# Predicted effects of interface edits in a minibinder against the DUF7793 domain-containing protein

## Target, site and starting design

The target was the DUF7793 domain-containing protein from the gill symbiont of *Solemya velesiana*; the sequence used may be one domain of it. All structures here were modelled, and every change in binding is a prediction, not a measurement.

Target sequence: METLETGKVRITPEENQYLLFTLYNDGEVTSDDMSDIREYLAQFDGKVSLLVLRESYYSFSSEALLIMTREAGSMINAVAYVDRSPQDKLLSEYAEKTYLRNIPVQSFQSQDEAASWFEQYGPLPSRL

The site joined a helix to nearby loops. The helix, Pro86 to Tyr94, offered greasy Leu90 and Leu91 beside polar or charged Gln87, Asp88, Lys89 and Glu93. The loops supplied acidic Asp26 and Glu28, a stretch from Ser56 to Ser61 rich in aromatic residues, and Tyr99.

The starting design was an 81-residue helical minibinder.

Starting sequence: SKDDEIAEIVIEELDEAVEDGGSNSRVWYLFQVLAHAIPNIDNREILEKIEQAVYKVLDSYDDEIVRRKGERILELLEEKQ

Its helix 2 crossed the middle of the site, with binder Tyr29, Gln32, Val33 and His36 facing the target's helix and aromatic loop. Helix 1 placed Lys2, Ile6 and Glu13 along the target's helix. Helix 4 brought Ile65, Arg68 and Lys69 to target Glu28. In each mutant below, the edits were made to the current lead, which at first was this design.

## p.Ile6Val/Gln32Val/Val33Phe

This mutant, with edits on helices 1 and 2, was a far poorer predicted binder, and the starting design remained the current lead. Ile6 had packed against target Pro86, Gln87 and Leu90, and Val33 against Gln87, Leu90 and Leu91. Gln32 had touched Ser59 and Leu91 while hydrogen-bonding to the backbone of Phe60. The model settled on no reliable arrangement for the mutant, so its new contacts cannot be read. Valine's side chain cannot replace the glutamine's hydrogen bond, which may have contributed, but the three edits were not separated.

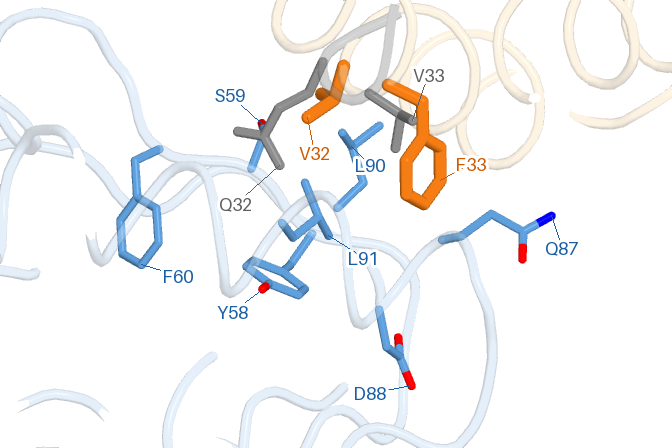
Binder edits p.Val33Phe and p.Gln32Val near target Tyr58, Ser59, Phe60, Gln87, Asp88, Leu90 and Leu91, with old side chains in gray, new ones in orange and target residues in blue. Here and below, any dashes link polar atoms that lie close in one sampled model; some don't hold up in repeat predictions, and the text doesn't count them.

## p.Ser25Ala

For this single edit on helix 2, predicted binding was essentially unchanged, and the lead was kept. Ser25 had touched target Asp26 and hydrogen-bonded to it. Ala25 still touched Asp26 but had no hydroxyl with which to keep the bond. That polar contact therefore seems to have been worth little in the model.

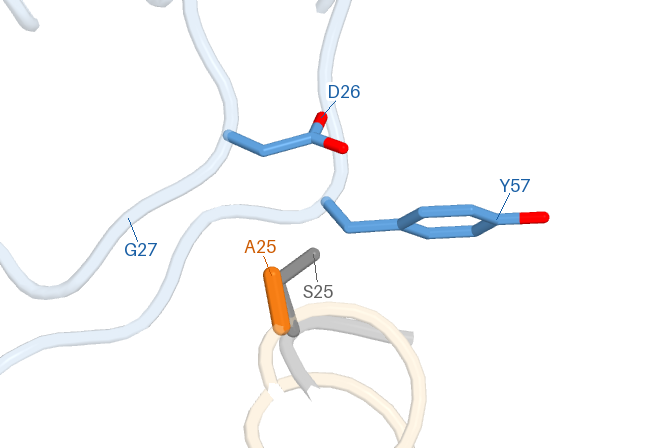
Binder edit p.Ser25Ala beside target Asp26, Gly27 and Tyr57.

## p.Ser25Ile/Ala37Leu

Two larger, greasy side chains on helix 2 gave a mutant predicted to bind far more weakly; the lead stood. Ser25 had met target Asp26, while Ala37 had made only marginal contact with Leu90. No dependable pose emerged for the mutant. Isoleucine is a poor match for a charged aspartate, a possible reason for the fall, though Ala37Leu may have shared in it.

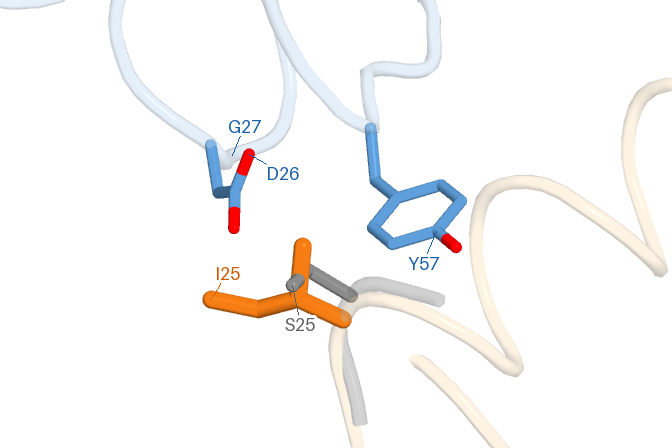
Binder edit p.Ser25Ile beside target Asp26, Gly27 and Tyr57.

## p.Ser23Asn/Arg26Lys/Tyr29His

With one edit in the loop before helix 2 and two on the helix, this mutant scored level with the lead in predicted binding, and was not carried forward. Residue 23 stayed at the fringe of target Tyr57, and Lys26 packed there as Arg26 had. His29 kept Tyr57 and Tyr58 and hydrogen-bonded to the backbone of Tyr58, but gave up Tyr29's contacts with Gln87 and Leu91 and its hydrogen bond to Asp88. Ser25 also lost its bond to Asp26. Gains and losses may have roughly cancelled.

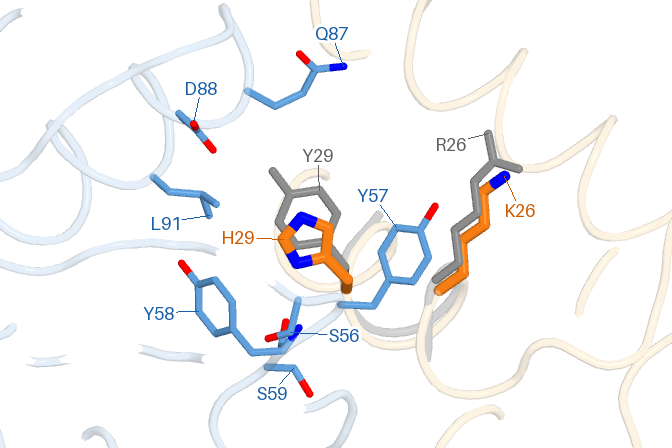
Binder edits p.Tyr29His and p.Arg26Lys near target Ser56, Tyr57, Tyr58, Ser59, Gln87, Asp88 and Leu91.

## p.Val33Leu/Arg68Lys/Lys69Glu

By the model, this mutant was much less likely to bind, and the starting design still led. Val33 lay on target Gln87, Leu90 and Leu91. Arg68 and Lys69, on helix 4, both formed salt bridges with target Glu28, and Lys69 also hydrogen-bonded to the backbone of Phe60. The mutant's own contacts could not be modelled with confidence. Lys69Glu would set a negative charge near the acidic Glu28, so repulsion is a likely contributor, but this mutant cannot isolate it.

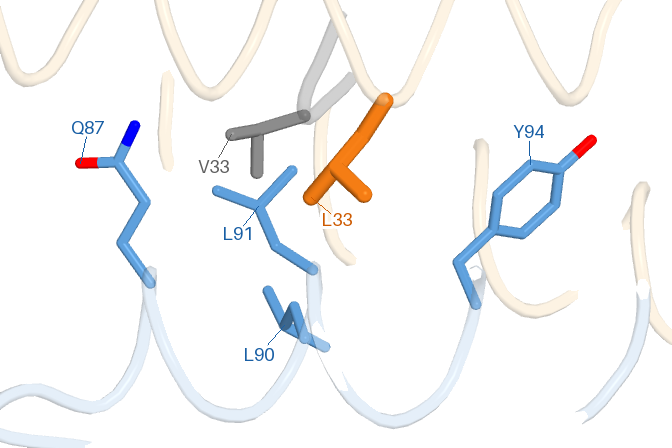
Binder edit p.Val33Leu near target Gln87, Leu90, Leu91 and Tyr94.

## p.Ile6Leu/Val10Met/Arg26Ile

This mutant was far inferior by the score, and the lead did not change. Locally, little seemed amiss: Leu6 kept target Pro86, Gln87 and Leu90, Met10 gained a firmer contact with Gln87, and Ile26 still packed on Tyr57. The losses lay at unedited positions, where Glu13 no longer hydrogen-bonded to Gln87, Tyr29 left Tyr58 and Val33 left Leu90. Those losses may explain the drop, but not which edit caused it.

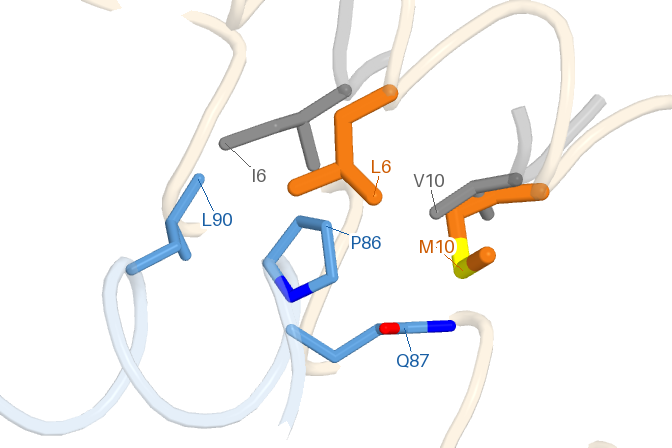
Binder edits p.Ile6Leu and p.Val10Met near target Pro86, Gln87 and Leu90.

## p.Gln32Phe/Ala37Leu

Predicted binding was reduced, plainly but less drastically than in the mutant just before, and the lead was retained. Phe32 packed on target Ser59, Phe60 and Leu91, and Leu37 packed on Leu90. Elsewhere, His36 gained a hydrogen bond to Tyr99 and Lys69 one to Ser59, while Trp28, Tyr29 and Val33 each lost a contact. Phenylalanine's side chain cannot make the hydrogen bond that Gln32 had made to the backbone of Phe60, which may have outweighed the added greasy contact.

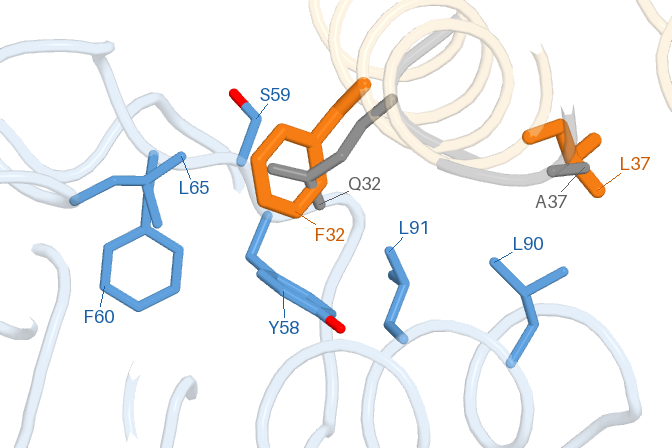
Binder edits p.Gln32Phe and p.Ala37Leu near target Tyr58, Ser59, Phe60, Leu65, Leu90 and Leu91.

## p.Val33Leu

Tested alone, this helix 2 edit gave a better predicted binder, and the mutant became the current lead. Leu33 met the same three target residues as Val33: Gln87, Leu90 and Leu91. His36 now also packed on Leu90, although Ser25 lost its hydrogen bond to Asp26 and Tyr29 its contacts with Tyr58 and Gln87. Leucine's larger greasy side chain probably suited the two target leucines.

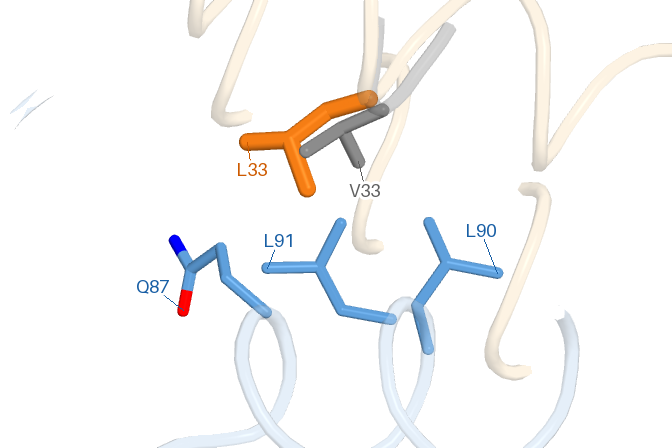
Binder edit p.Val33Leu near target Gln87, Leu90 and Leu91.

## p.Trp28Glu/Leu33His

This pair on helix 2 was predicted to bind more tightly than the Leu33 lead, and replaced it. Trp28 had packed on target Gly27 and Glu28; the binder's new Glu28 only grazed target Glu28 and Ser59. His33 kept Gln87, Leu90 and Leu91 and added a hydrogen bond to the backbone of Gln87, a bond leucine's side chain cannot make. That bond may have helped, but the two edits were never tested apart. Ser25 also gained a hydrogen bond to the backbone of Gly27, while Gln32 lost Leu91.

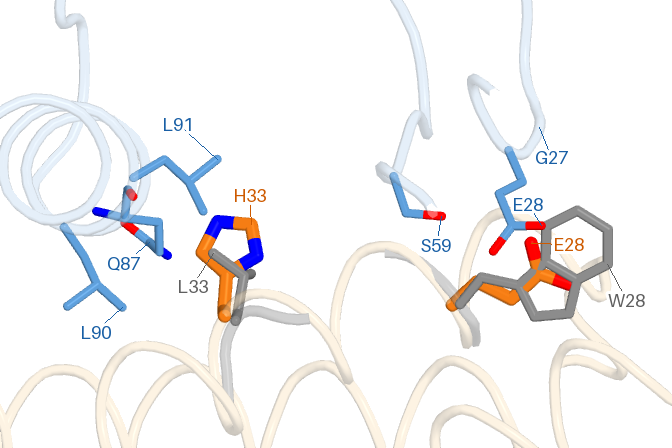
Binder edits p.Leu33His and p.Trp28Glu near target Gly27, Glu28, Ser59, Gln87, Leu90 and Leu91.

## p.Ile65Lys

This single edit on helix 4 made a far poorer predicted binder, leaving the Glu28/His33 design in the lead. Ile65 had packed on target Glu28. A lysine might have been expected to pair with that acid, yet the model found no trustworthy pose. Arg68 and Lys69 already served Glu28, so the loss of a greasy side chain may have mattered more than another positive charge.

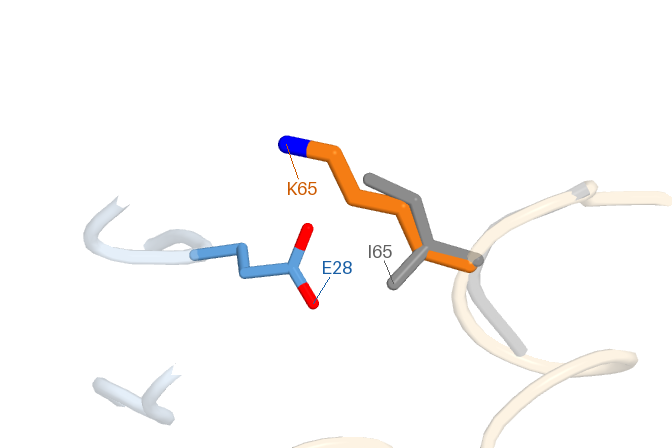
Binder edit p.Ile65Lys beside target Glu28, with the mutant laid onto the earlier design's pose.

## p.Glu13Ser/His36Glu

The model rated this mutant much less likely to bind, and the lead held. In the lead, Glu13 on helix 1 hydrogen-bonded to target Gln87, and His36 on helix 2 packed on Tyr94. The mutant's contacts were too uncertain to interpret. Glu36 would bring a negative charge to a largely greasy, aromatic patch, a plausible handicap, but the loss of Glu13 could equally have been to blame.

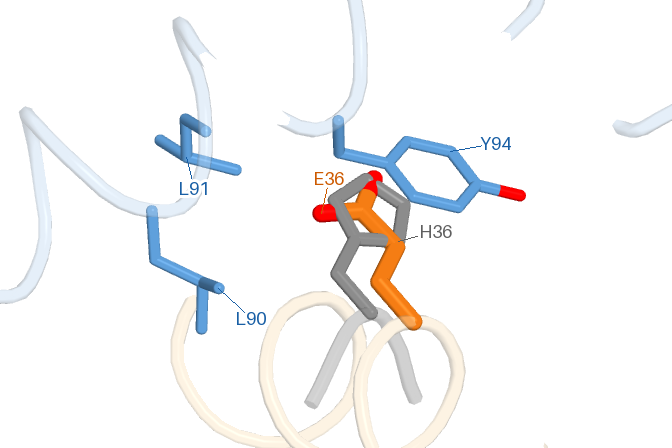
Binder edit p.His36Glu near target Leu90, Leu91 and Tyr94.

## p.Ile65Ala

Trimming this helix 4 side chain gave a poorer predicted binder, though not a collapse, and the lead was unchanged. Ala65 made only slight contact with target Glu28, where Ile65 had packed. Lys69 lost its packing on Glu28 and its hydrogen bond to the backbone of Phe60, and the binder's own Glu28 now sat close to target Glu28, like charge near like. The smaller side chain probably left too little greasy surface here.

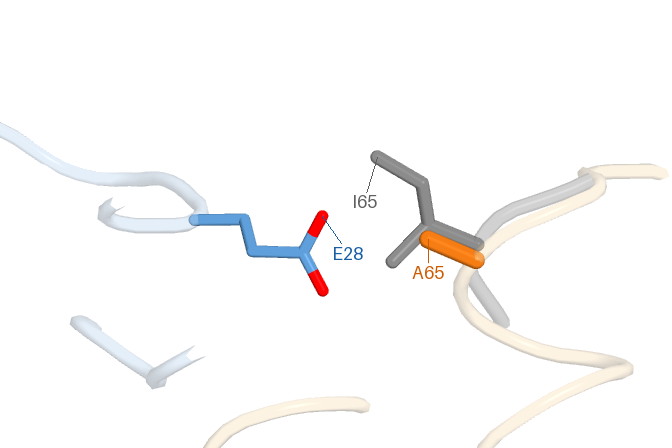
Binder edit p.Ile65Ala beside target Glu28.

## p.Ile9Leu

Predicted binding was as good as unaltered by this helix 1 edit, which was not carried forward. Ile9 had lain at the margin of the interface, just reaching target Gln87, and Leu9 did the same. The two side chains are equal in size and equally greasy, so a neutral result fits.

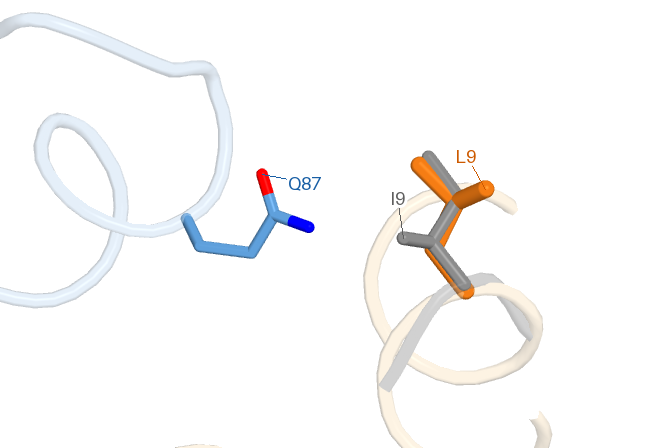
Binder edit p.Ile9Leu beside target Gln87.

## p.Tyr29Met/Gln32Asp

These helix 2 edits produced a mutant predicted to bind far more weakly, and the lead stayed in place. Tyr29 had packed on target Tyr57 and Tyr58. Gln32 had touched Ser59 and hydrogen-bonded to the backbones of Tyr58 and Phe60. No pose was firm enough to show what replaced them. Aspartate is shorter than glutamine and charged, so it may have served those backbone contacts poorly; Tyr29Met remains a possible cause too.

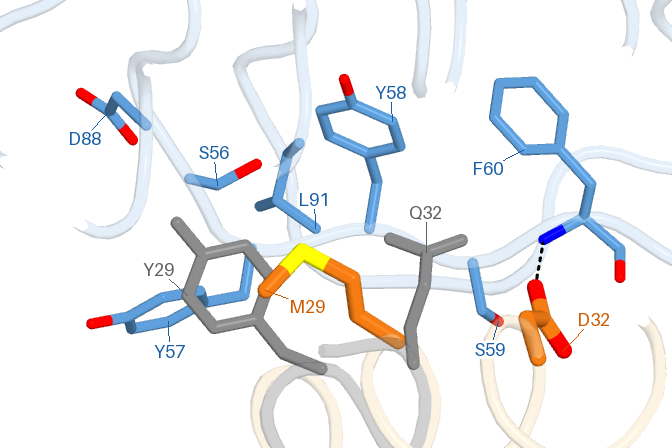
Binder edits p.Tyr29Met and p.Gln32Asp near target Ser56, Tyr57, Tyr58, Ser59, Phe60, Asp88 and Leu91.

## p.Arg26Gln/Gln32Glu/Arg68His

This mutant was far inferior by the score, and the lead was kept. Arg26 had packed on target Tyr57, Gln32 had bonded to the backbones of Tyr58 and Phe60, and Arg68 had formed a salt bridge with target Glu28. The modelled complex was not reliable enough to show their fate. Together the edits removed positive charge and added negative charge near an acidic part of the target, which may have hurt, but no single edit can be blamed.

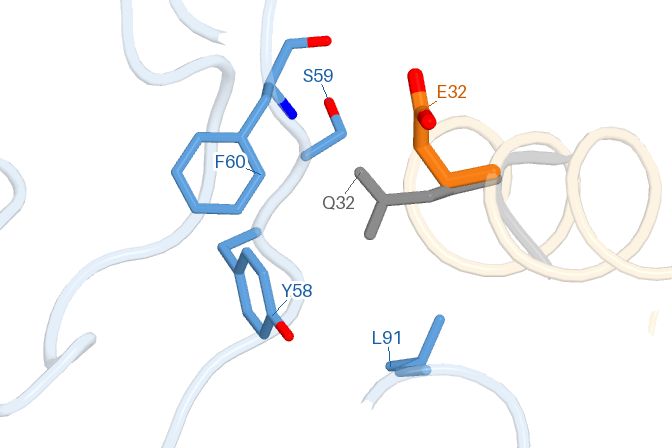
Binder edit p.Gln32Glu near target Tyr58, Ser59, Phe60 and Leu91, with the mutant laid onto the earlier design's pose.

## p.Ile6Arg/Glu13Gln/Glu28Leu

With two edits on helix 1 and one on helix 2, predicted binding was severely reduced; the lead remained. Ile6 had packed on target Pro86, Gln87 and Leu90, Glu13 had hydrogen-bonded to Gln87, and the binder's Glu28 had sat at the interface's edge. The new contacts could not be established. Arg6 would put a charge where a greasy side chain had lain against proline and leucine, one likely cost among three untested separately.

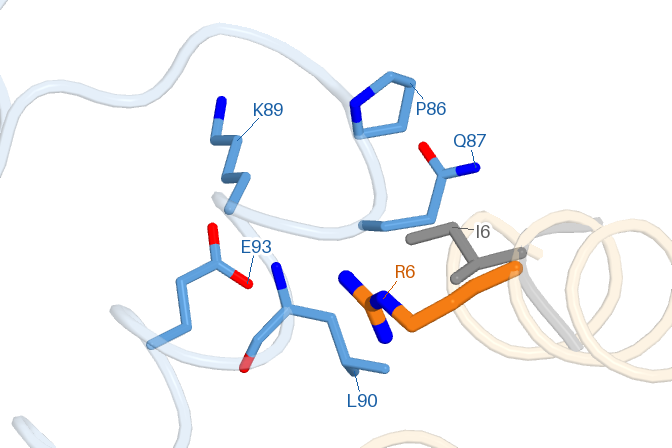
Binder edit p.Ile6Arg near target Pro86, Gln87, Lys89, Leu90 and Glu93, with the mutant laid onto the earlier design's pose.

## p.Gln32Glu/His33Leu

This mutant, which restored leucine at position 33, was a far poorer predicted binder, and the lead was not displaced. Glu32 still touched target Ser59 and hydrogen-bonded to the backbone of Phe60, but not to that of Tyr58. Leu33 kept its packing but lost histidine's bond to the backbone of Gln87. Glu13 also lost its hydrogen bond to Gln87, Ile6 its contact there, and Tyr29 its contact with Tyr58. Fewer polar contacts with Gln87 may have weakened the complex; the edits' shares are unknown.

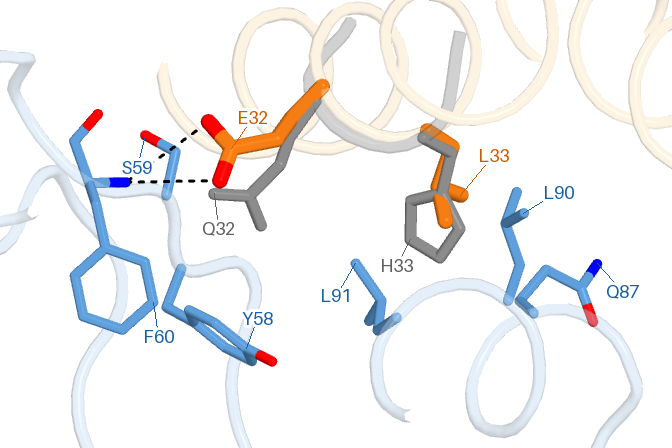
Binder edits p.His33Leu and p.Gln32Glu near target Tyr58, Ser59, Phe60, Gln87, Leu90 and Leu91.

## p.Glu13Leu

By the model, this lone helix 1 edit made binding much less likely, and the lead persisted. Glu13 had hydrogen-bonded to target Gln87. The mutant yielded no dependable pose, but leucine's side chain cannot form such a bond, and its loss probably mattered.

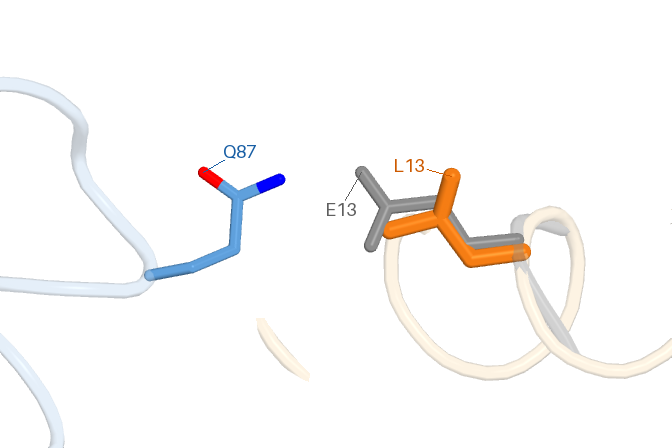
Binder edit p.Glu13Leu beside target Gln87, with the mutant laid onto the earlier design's pose.

## p.Lys2Phe/Ile6Val/His36Phe

This mutant, with two edits on helix 1 and one on helix 2, was a better predicted binder and became the current lead. Lys2, which had bridged to target Glu93 in the starting design, had no steady contact in the later lead; Phe2 packed on Pro86, Lys89 and Leu90. Val6 kept Ile6's three contacts. Phe36 packed on Leu91, Tyr94 and Tyr99, where His36 had reached only Tyr94. Gln32 lost its bond to the backbone of Tyr58. The added aromatic, greasy contact probably helped, though the edits were not separated.

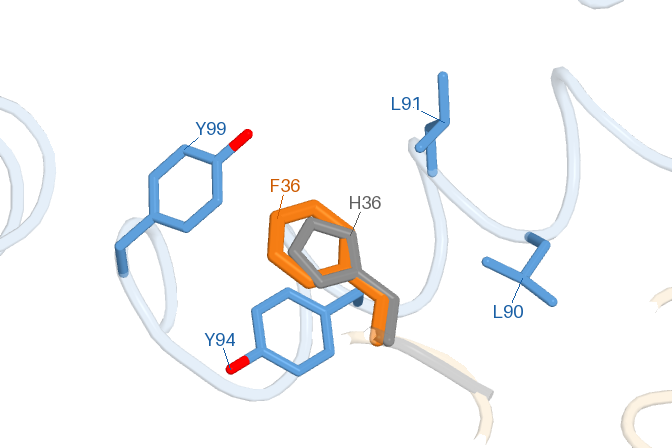
Binder edit p.His36Phe near target Leu90, Leu91, Tyr94 and Tyr99.

## The final design

The last mutant was the best of the series and a far better predicted binder than the starting design. It carried p.Lys2Phe/Ile6Val/Trp28Glu/Val33His/His36Phe relative to the start, and its interface was modelled with confidence.

Final sequence: SFDDEVAEIVIEELDEAVEDGGSNSRVEYLFQHLAFAIPNIDNREILEKIEQAVYKVLDSYDDEIVRRKGERILELLEEKQ

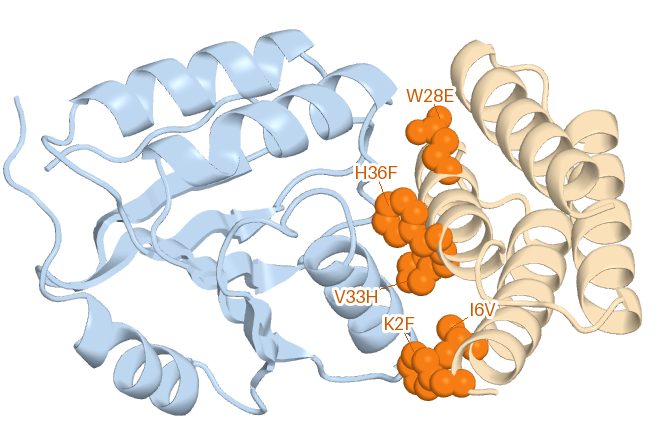
The whole final complex, with the target in pale blue, the binder in pale orange and the side chains that differ from the starting design as orange spheres.

## What this target wants from a binder

The predictions favored a greasy, partly aromatic face against the target's helix. Phe2 and Val6 covered Pro86 and Leu90, and Phe36 met Leu91, Tyr94 and Tyr99, although these three edits arrived together. Arg6 and Glu36 appeared only in mutants that fell far, each with other edits.

Around target Gln87, polar partners were favored. Glu13 was the clearest case: leucine alone was very costly, and serine and glutamine occurred only in poor mutants. At position 33, leucine alone improved on valine, and histidine did better still in company with Trp28Glu.

Facing the aromatic loop, Gln32 was never improved upon. Valine, phenylalanine, aspartate and glutamate all came in weaker mutants, though never alone. Its bond to the backbone of Phe60 survived in the final design, but keeping that bond was not sufficient, as the Glu32/Leu33 mutant showed. Beside it, Tyr29 and Arg26 tolerated histidine and lysine together.

Against target Glu28, the predictions favored greasy Ile65 flanked by basic Arg68 and Lys69. Alanine or lysine at 65 weakened predicted binding by itself; the case for the basic pair rests on combined edits. Positions 9 and 25 accepted small, conservative changes, so they offer little to gain from such edits.

The things to avoid, then, are charge against the leucines and tyrosines, loss of Glu13, loss of greasy bulk at 65 and, more tentatively, added negative charge close to target Glu28.